User: How does this nanobody sit on its target, an HTH LytTR-type domain-containing protein from Bacteroidota?

Starting nanobody: QVQLQESGGGLEQAGDSLRLSCAASGLFSILDTMGWFRQAPGKEREFVAYIRRLGGSTYYTNSVKGRFTISRDNAKNTVYLQMNSLKPEDTAVYYCARRSPVVSGRGIRFEIYWGQGTQVTVSS

Target: MQKEKIYIQSQTGISFLDIKDILYCVAEGNYTKIMMTDNSSYIVSKHLKKIEEQLPAPIFFRCHRSWIINLNHVKEMCRNQKHTLIMNNHEAIKLSVRNIAKFRKTIDLCFNSFKN

A model of the two together, with the target as the first chain:
């Protein structure tokens, strides 16, 4: 069991979230919604940028101004739908054309780090 | 709960072909890599081939390049190793492997999951 957690304070109190179970984070006004793999969610009174600083790169990828996704929960990439990312919970998240090169570079760095 | 099941091993003559399969259970991500390693008696386990889940890029050790082809069926979570022009030196136990990045502190580390292995024997 990975012991990596993020400590958050939400409107319902303090929670310790397993980073491996975070599906994505999305900006909603002055708040950030953190979606979990079990379909639970948390609303945090912090900007998305502050949450991003606590999450491990390169696995957590800022694919949009308002979205950070966990690449470990991206099932596939559909090219015929303008580079749509399909999450393991079947949600579709669009990767803008501008971010395609950054996304591919990020993926390549992950694979290069596999080389022993 | 990741489990890997190899199949397709056997006894072949030099010059023959053989196809190995590896069916994987559990969830995959675009960051996963699957591949094959082999271990001949008295030798260390060595890399044979990898295929990336995203994009399908393949990598081969030099001794099998041009003879072996790795492929995948992502819908079945299965990878294949097509082994053509077999040589006696290809004799080994072939292991399917899945390598996944996991969070470690503020960075990543890699976990590797192994199958039970399937014997390939090539006689001259």
């Amino acid at each position: 069991m990975q012991k990596e957690k993020i400590y958050i304070q939400s409107q319902t109190g303090i929670s310790f979230l397993d980073i491996k179970d975070i599906l994505y984070c999305v900006a909603e006004g002055n708040y950030t919604k953190i979606m979990m793999t079990d379909n639970s969610s948390y609303i945090v009174s912090k900007h998305l940028k502050k949450i991003e600083e606590q999450l491990p790169a390169p696995i957590f990828f800022r694919c949009h101004r308002s979205w950070i996704i966990n690449l470990n929960h991206v099932k596939e990439m559909c090219r015929n739908q303008k580079h749509t990312l399909i999450m393991n919970n079947h949600e579709a998240i669009k990767l803008s054309v501008r971010n395609i090169a950054k996304f591919r570079k990020t993926i390549d760095l992950c694979f290069n780090s596999f080389k022993n | 709960q990741v489990q890997l099941q190899e199949s397709g091993g056997g006894l072949e003559q030099a010059g023959d072909s053989l196809r190995l399969s590896c069916a994987a259970s559990g969830l995959f991500s675009i960051l996963d890599t699957m591949g094959w390693f082999r271990q001949a008696p008295g030798k260390e386990r060595e890399f044979v081939a990898y295929i990336r889940r995203l994009g399908g890029s393949t990598y081969y050790t030099n001794s099998v390049k041009g003879r072996f082809t790795i492929s995948r069926d992502n819908a079945k979570n299965t990878v294949y190793l097509q082994m053509n022009s077999l040589k006696p030196e290809d004799t080994a136990v072939y292991y399917c492997a899945r390598r996944s990045p996991v969070v470690s502190g503020r960075g990543i580390r890699f976990e590797i999951y192994w199958g039970q292995g399937t014997q390939v024997t090539v006689s001259s």

Advisor: CDR1 pairs its backbone with target Val74 through Ile30. In CDR2, Arg52 forms a salt bridge with target Asp108, while CDR3 reaches from target Glu4 and Pro56 across to Phe114. Numbering is sequential along each chain, with no antibody scheme. Every structure and outcome here is computed, and none is measured.

User: What does V103A+R106G do?

Advisor: Binder Val103 touches target Glu4, Ile19 and Pro56, with a backbone hydrogen bond to Gln2, and binder Arg106 bonds to the target's Glu53 backbone. Predicted affinity increases, making this mutant the parent for further changes. The alanine rests on target Pro56 and Ile59, the glycine has no lasting contact, and binder Ser29 gains a bond to the target's Leu71 backbone. Smaller side chains may let CDR3 settle more comfortably.

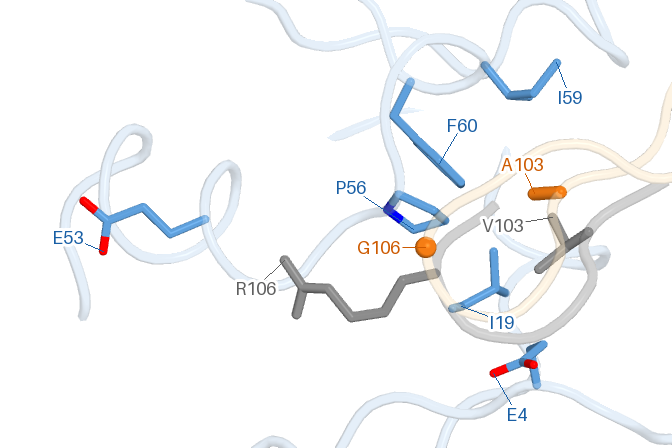
V103A+R106G near target Glu53, Pro56 and Ile59, with old side chains gray, new ones orange and target residues blue. The close-ups each come from a single predicted structure, whose polar contacts are dashed; the text counts only contacts that most of the models share.

User: And R52S+R99L?

Advisor: Besides its salt bridge, binder Arg52 leans on target Phe111, and binder Arg99 lies against target Phe114. Predicted affinity decreases sharply, and no reliable binding arrangement emerges. Losing the salt bridge is a plausible cause, though either change could contribute.

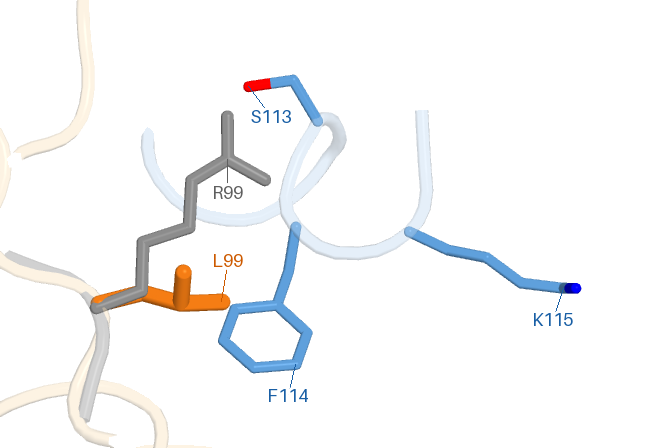
R99L overlaid on the parent's pose, by target Ser113, Phe114 and Lys115.

User: What about R52S+R99A+I108A?

Advisor: The same arginines go, along with binder Ile108, which touches target Pro58 and Cys110. There is a large decrease in predicted affinity, and the nanobody's placement is uncertain. Short side chains probably cannot replace these charged and nonpolar contacts.

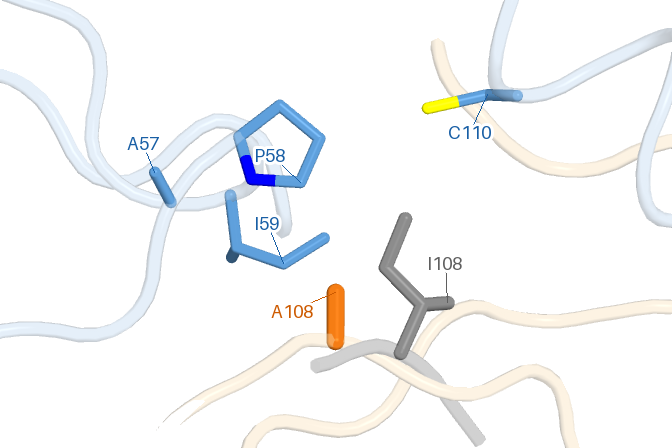
I108A beside target Pro58, Ile59 and Cys110.

User: How does F28L+L54F fare?

Advisor: Binder Phe28 grazes target Val74, Lys75 and Asn88, while binder Leu54 meets target Met77, Ile107 and Phe111. Predicted affinity increases, and both changes carry forward. The new leucine stays peripheral, whereas the new phenylalanine also reaches target Phe103. Fuller coverage of this hydrophobic patch may outweigh the loss of binder Ser29's bond, but neither change is isolated.

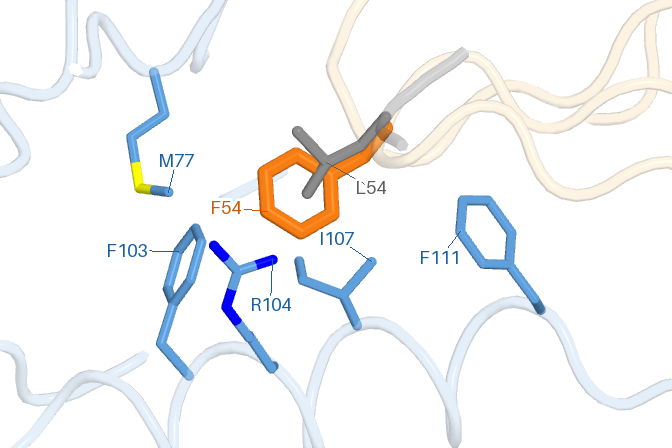
L54F among target Met77, Phe103, Ile107 and Phe111.

User: What happens with I30D+L31I+D32W?

Advisor: Binder Ile30 contacts target Val74, Glu76, Phe103 and Ile107; binder Leu31 contacts target Leu71, Asn72, Ile107 and Cys110; binder Asp32 brushes target Phe111. Predicted affinity decreases greatly, with no dependable model of the complex. Aspartate probably suits that greasy, partly acidic surface poorly, and tryptophan may crowd the loop.

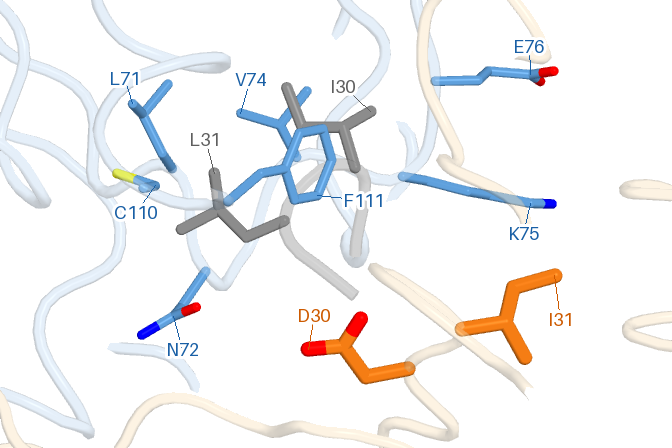
I30D+L31I overlaid on the parent's pose, near target Leu71, Val74 and Glu76.

User: And F54L+G105E?

Advisor: Binder Phe54 covers the hydrophobic patch, and binder Gly105 skims target Met1 and Gln2. Here predicted affinity decreases. The leucine keeps only target Ile107 and Phe111, and the glutamate gains nothing. Binder Arg52 loses its salt bridge and binder Ile30 leaves target Phe103 and Ile107, suggesting a wider loosening.

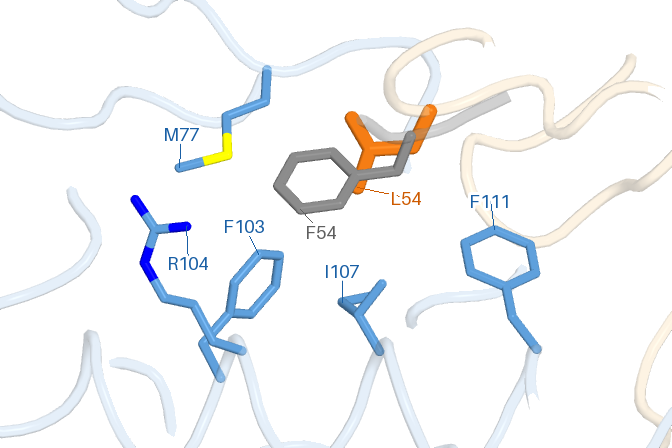
F54L beside target Met77, Phe103, Ile107 and Phe111.

User: What does S29Y+G106M give?

Advisor: Binder Ser29 sits against target Asn72, while binder Gly106 has no regular partner. The result is a steep decrease in predicted affinity. The tyrosine keeps target Asn72 and the methionine reaches target Gln54 and Leu55, but binder Ile30 loses its backbone pairing. The bulky ring next door may displace CDR1.

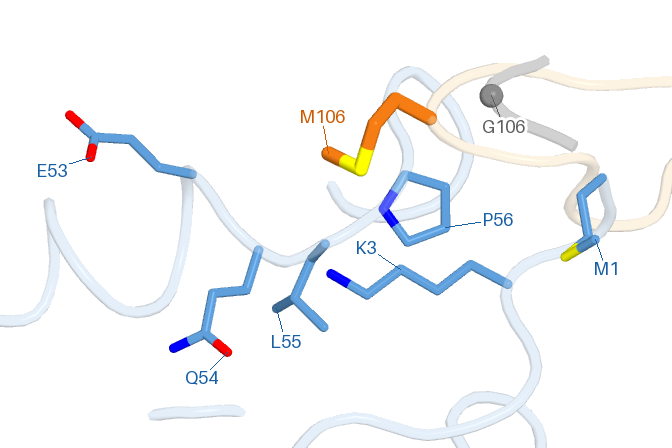
G106M near target Gln54, Leu55 and Pro56.

User: How about L28Q+G106T+I108N?

Advisor: Binder Leu28 is peripheral, Gly106 is free, and Ile108 rests on target Pro58, Ile59 and Cys110. Predicted affinity decreases. The glutamine makes a backbone hydrogen bond to target Asn88, but neither the threonine nor the new asparagine holds a contact. Lost nonpolar packing probably outweighs the added bonding.

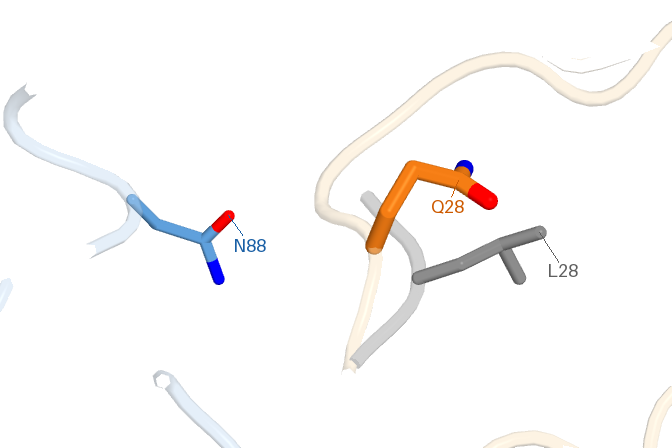
L28Q next to target Asn88.

User: What comes of L31I+F54L+F110Q?

Advisor: Binder Leu31 touches target Leu71, Asn72, Ile107 and Cys110, binder Phe54 covers the hydrophobic patch, and binder Phe110 meets target Cys110 and Asn112. Predicted affinity increases, and this mutant becomes the parent. The glutamine hydrogen-bonds to the target's Cys110 backbone and Ser113 and lies against Phe114. Binder Ser29 and Arg52 gain bonds to target Leu71 and Asn112, respectively. This network may compensate for reduced packing by binder Ile30, Ile31 and Leu54, though no single change can take the credit.

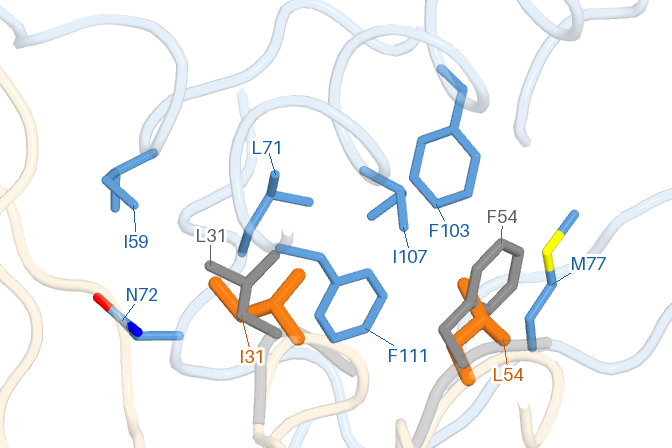
L31I+F54L with target Leu71, Asn72, Ile107 and Phe111.

User: And T33L+S104T+I112V?

Advisor: Binder Thr33 and Ser104 lightly touch target Phe111 and Glu4, respectively, and binder Ile112 has no stable contact. This mutant's predicted affinity decreases. The leucine gains packing against target Phe111 and Phe114, while the other changes add little. Binder Arg52 loses its bond to target Asn112, perhaps disturbed by the leucine.

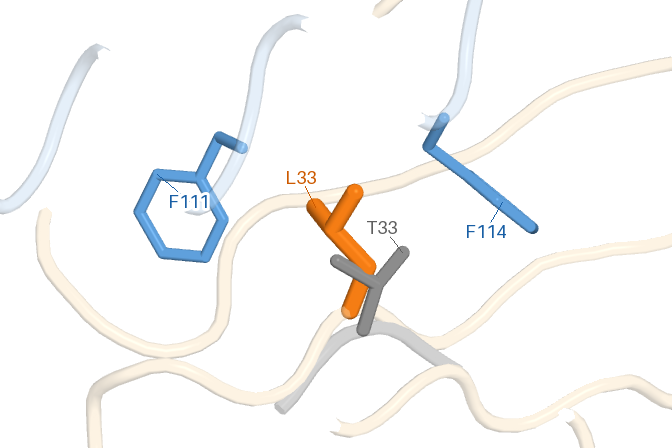
T33L beside target Phe111 and Phe114.

User: What about R52S+V102P?

Advisor: Binder Arg52 engages target Asp108, Phe111 and Asn112, and binder Val102 grazes target Ile59 and Asn72. Predicted affinity decreases sharply, leaving no trustworthy placement. The missing arginine is again a suspect, although proline could also distort CDR3.

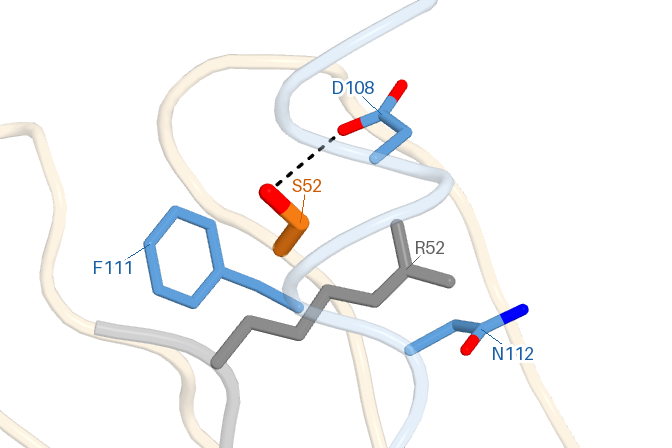
R52S near target Asp108, Phe111 and Asn112.

User: How does L54N+R99N+I108L do?

Advisor: Binder Leu54 touches target Ile107 and Phe111, binder Arg99 meets target Phe114 and bonds to the Phe111 backbone, and binder Ile108 touches target Pro58 and Ser113. A large decrease in predicted affinity follows. Binder Asn99 and Leu108 still find partners, but Asn54 scarcely reaches target Ile107, and binder Arg52 and Gln110 both lose hydrogen bonding. A polar residue on the hydrophobic patch is a likely liability.

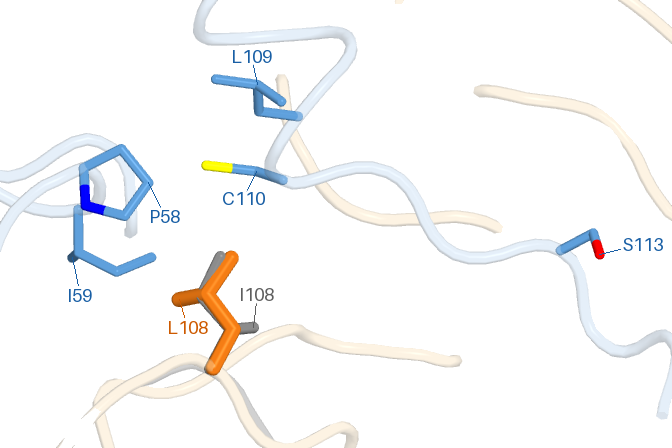
I108L among target Pro58, Ile59 and Cys110.

User: And L28F+T33N+R52V?

Advisor: Binder Leu28 and Thr33 make only glancing contacts, whereas Arg52 holds target Asp108, Phe111 and Asn112. Predicted affinity decreases greatly, and the complex cannot be modelled with confidence. Since the starting nanobody accommodates Phe28, suspicion falls mostly on losing the arginine.

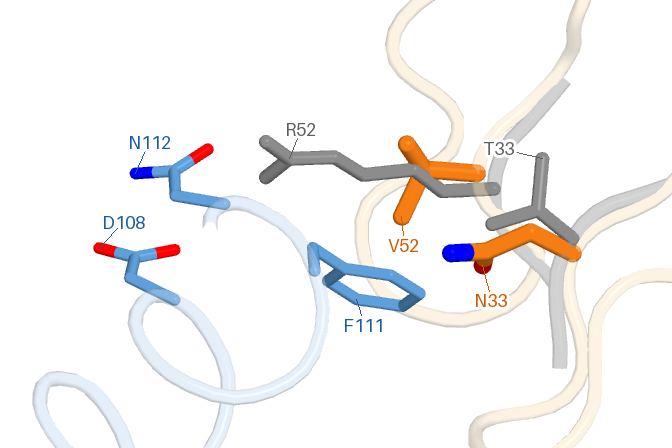
R52V+T33N overlaid on the parent's pose, by target Asp108, Phe111 and Asn112.

User: What does L27H+S29I do?

Advisor: Binder Leu27 leans on target Asn88, and binder Ser29 touches target Asn72 and bonds to the Leu71 backbone. Predicted affinity decreases steeply, with no convincing arrangement. Isoleucine lacks serine's hydroxyl and, like tyrosine earlier, may be too large here, though the histidine could contribute.

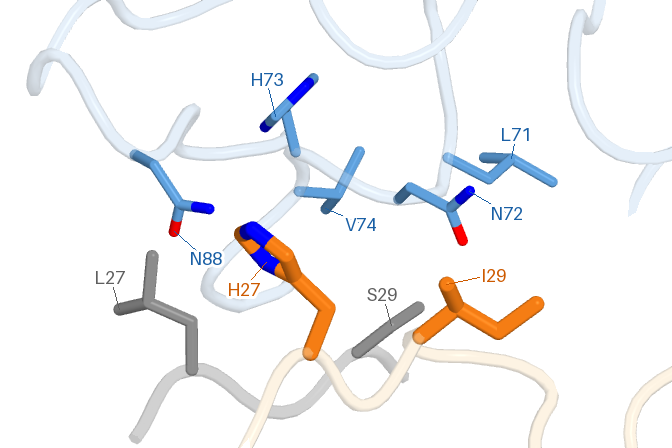
S29I+L27H near target Leu71, Asn72 and Asn88.

User: What happens with Q110F+E111Y?

Advisor: Binder Gln110 bonds to target Cys110 and Ser113, while binder Glu111 brushes target Met1. The pair brings a large decrease in predicted affinity and an unresolved binding position. Phenylalanine lacks glutamine's polar group, but earlier parents tolerate it, so the tyrosine may share the blame.

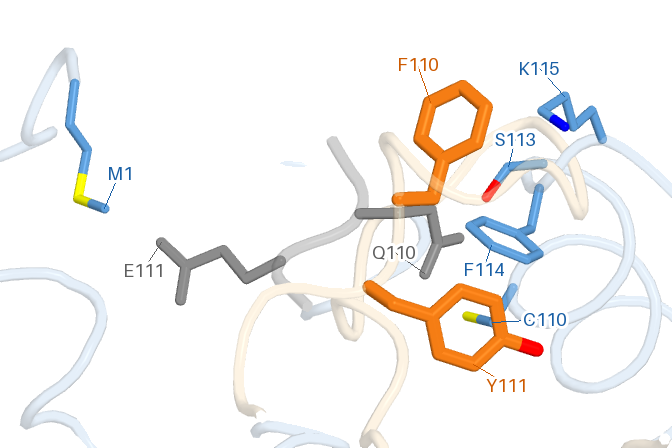
Q110F+E111Y overlaid on the parent's pose, near target Met1, Cys110 and Ser113.

User: How about L27F+Y50F+G105P?

Advisor: Binder Leu27 touches target Asn88, binder Tyr50 skims target Asn116, and binder Gly105 makes a backbone bond to target Glu4. Predicted affinity is essentially unchanged, and the parent stays. Binder Phe27 adds target His73 and Lys75, binder Phe50 has no firm contact, and the proline gives up the bond. Gains and losses may cancel.

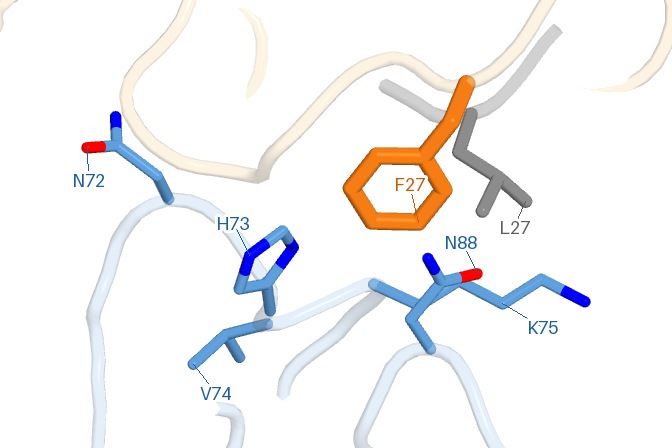
L27F beside target His73, Lys75 and Asn88.

User: And I31L+Q110Y?

Advisor: Binder Ile31 touches target Leu71, Asn72 and Cys110, and binder Gln110 engages target Cys110, Ser113 and Phe114. Predicted affinity decreases. The leucine keeps the same partners, but the tyrosine retains only the bond to target Cys110. Binder Ser29 and Arg52 also lose hydrogen bonds, so a thinner polar network is the likely reason.

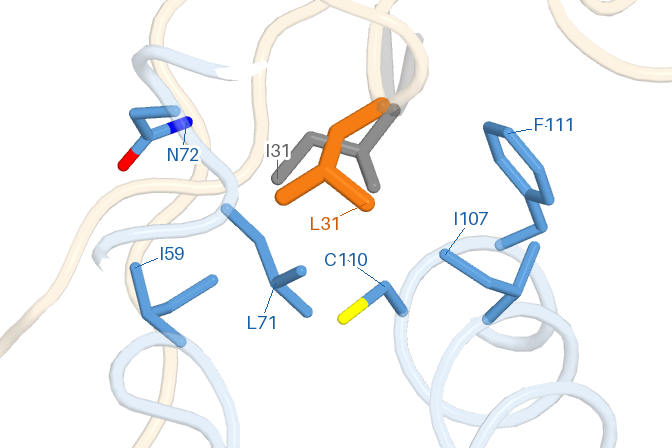
I31L among target Leu71, Asn72 and Cys110.

User: What does L54Y+R99K give?

Advisor: Binder Leu54 rests on target Ile107 and Phe111, and binder Arg99 engages target Phe111 and Phe114. Predicted affinity holds about level, so the parent is kept. The tyrosine touches target Met77, Phe103 and Ile107 and bonds to Arg104; the lysine touches target Asn112 and Phe114 and bonds to the Ser113 backbone. Both seem to preserve the needed chemistry, but the contacts do not explain the lack of a gain.

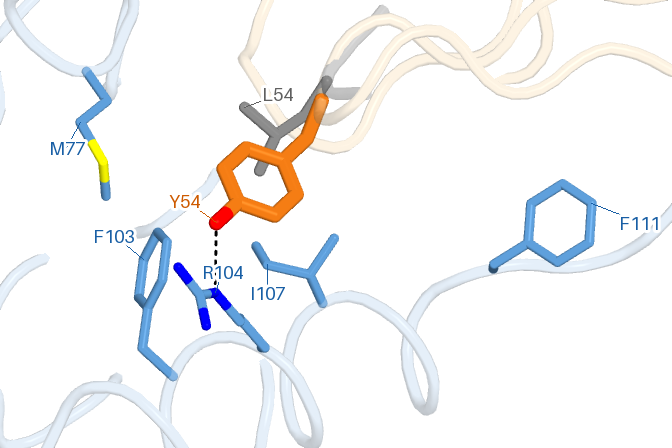
L54Y with target Met77, Phe103, Arg104 and Ile107.

User: Which design comes out best, and what does this target want?

Advisor: The best carries F28L+L31I+V103A+R106G+F110Q, with binder position 54 back at leucine. Its predicted affinity is far above the start's, and its modelled interface is moderately confident.

Final nanobody: QVQLQESGGGLEQAGDSLRLSCAASGLLSIIDTMGWFRQAPGKEREFVAYIRRLGGSTYYTNSVKGRFTISRDNAKNTVYLQMNSLKPEDTAVYYCARRSPVASGGGIRQEIYWGQGTQVTVSS

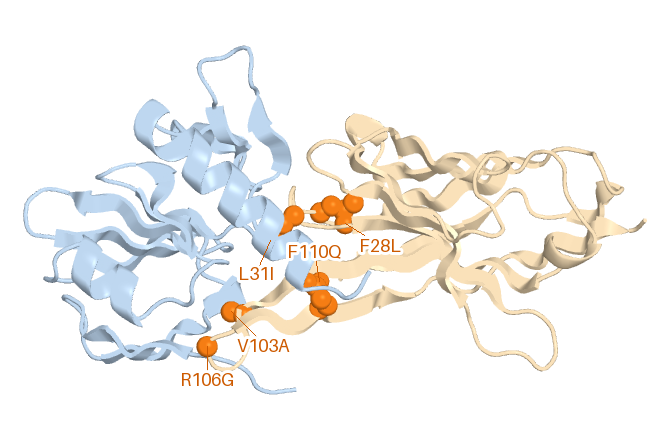
The final complex, with the target pale blue, the binder pale orange and side chains differing from the start as orange spheres.

Because the changes come in groups, preferences at single positions are inferences. In CDR1, the predictions favor a small, hydrogen-bonding Ser29, then aliphatic residues at 30 and 31, with the backbone paired to target Val74. In CDR2, they favor Arg52 facing target Asp108, and leucine or an aromatic ring at binder position 54 over target Ile107. In CDR3, they favor a long, basic residue at 99, small ones at 103 and 106, a nonpolar one at 108, and glutamine at 110 to bond with the target's last helix.

They disfavor mutants that remove binder Arg52, enlarge Ser29, or put polar side chains at binder positions 30, 54 or 108. Added contacts bring no predicted gain when they come at the cost of this packing and hydrogen-bond network.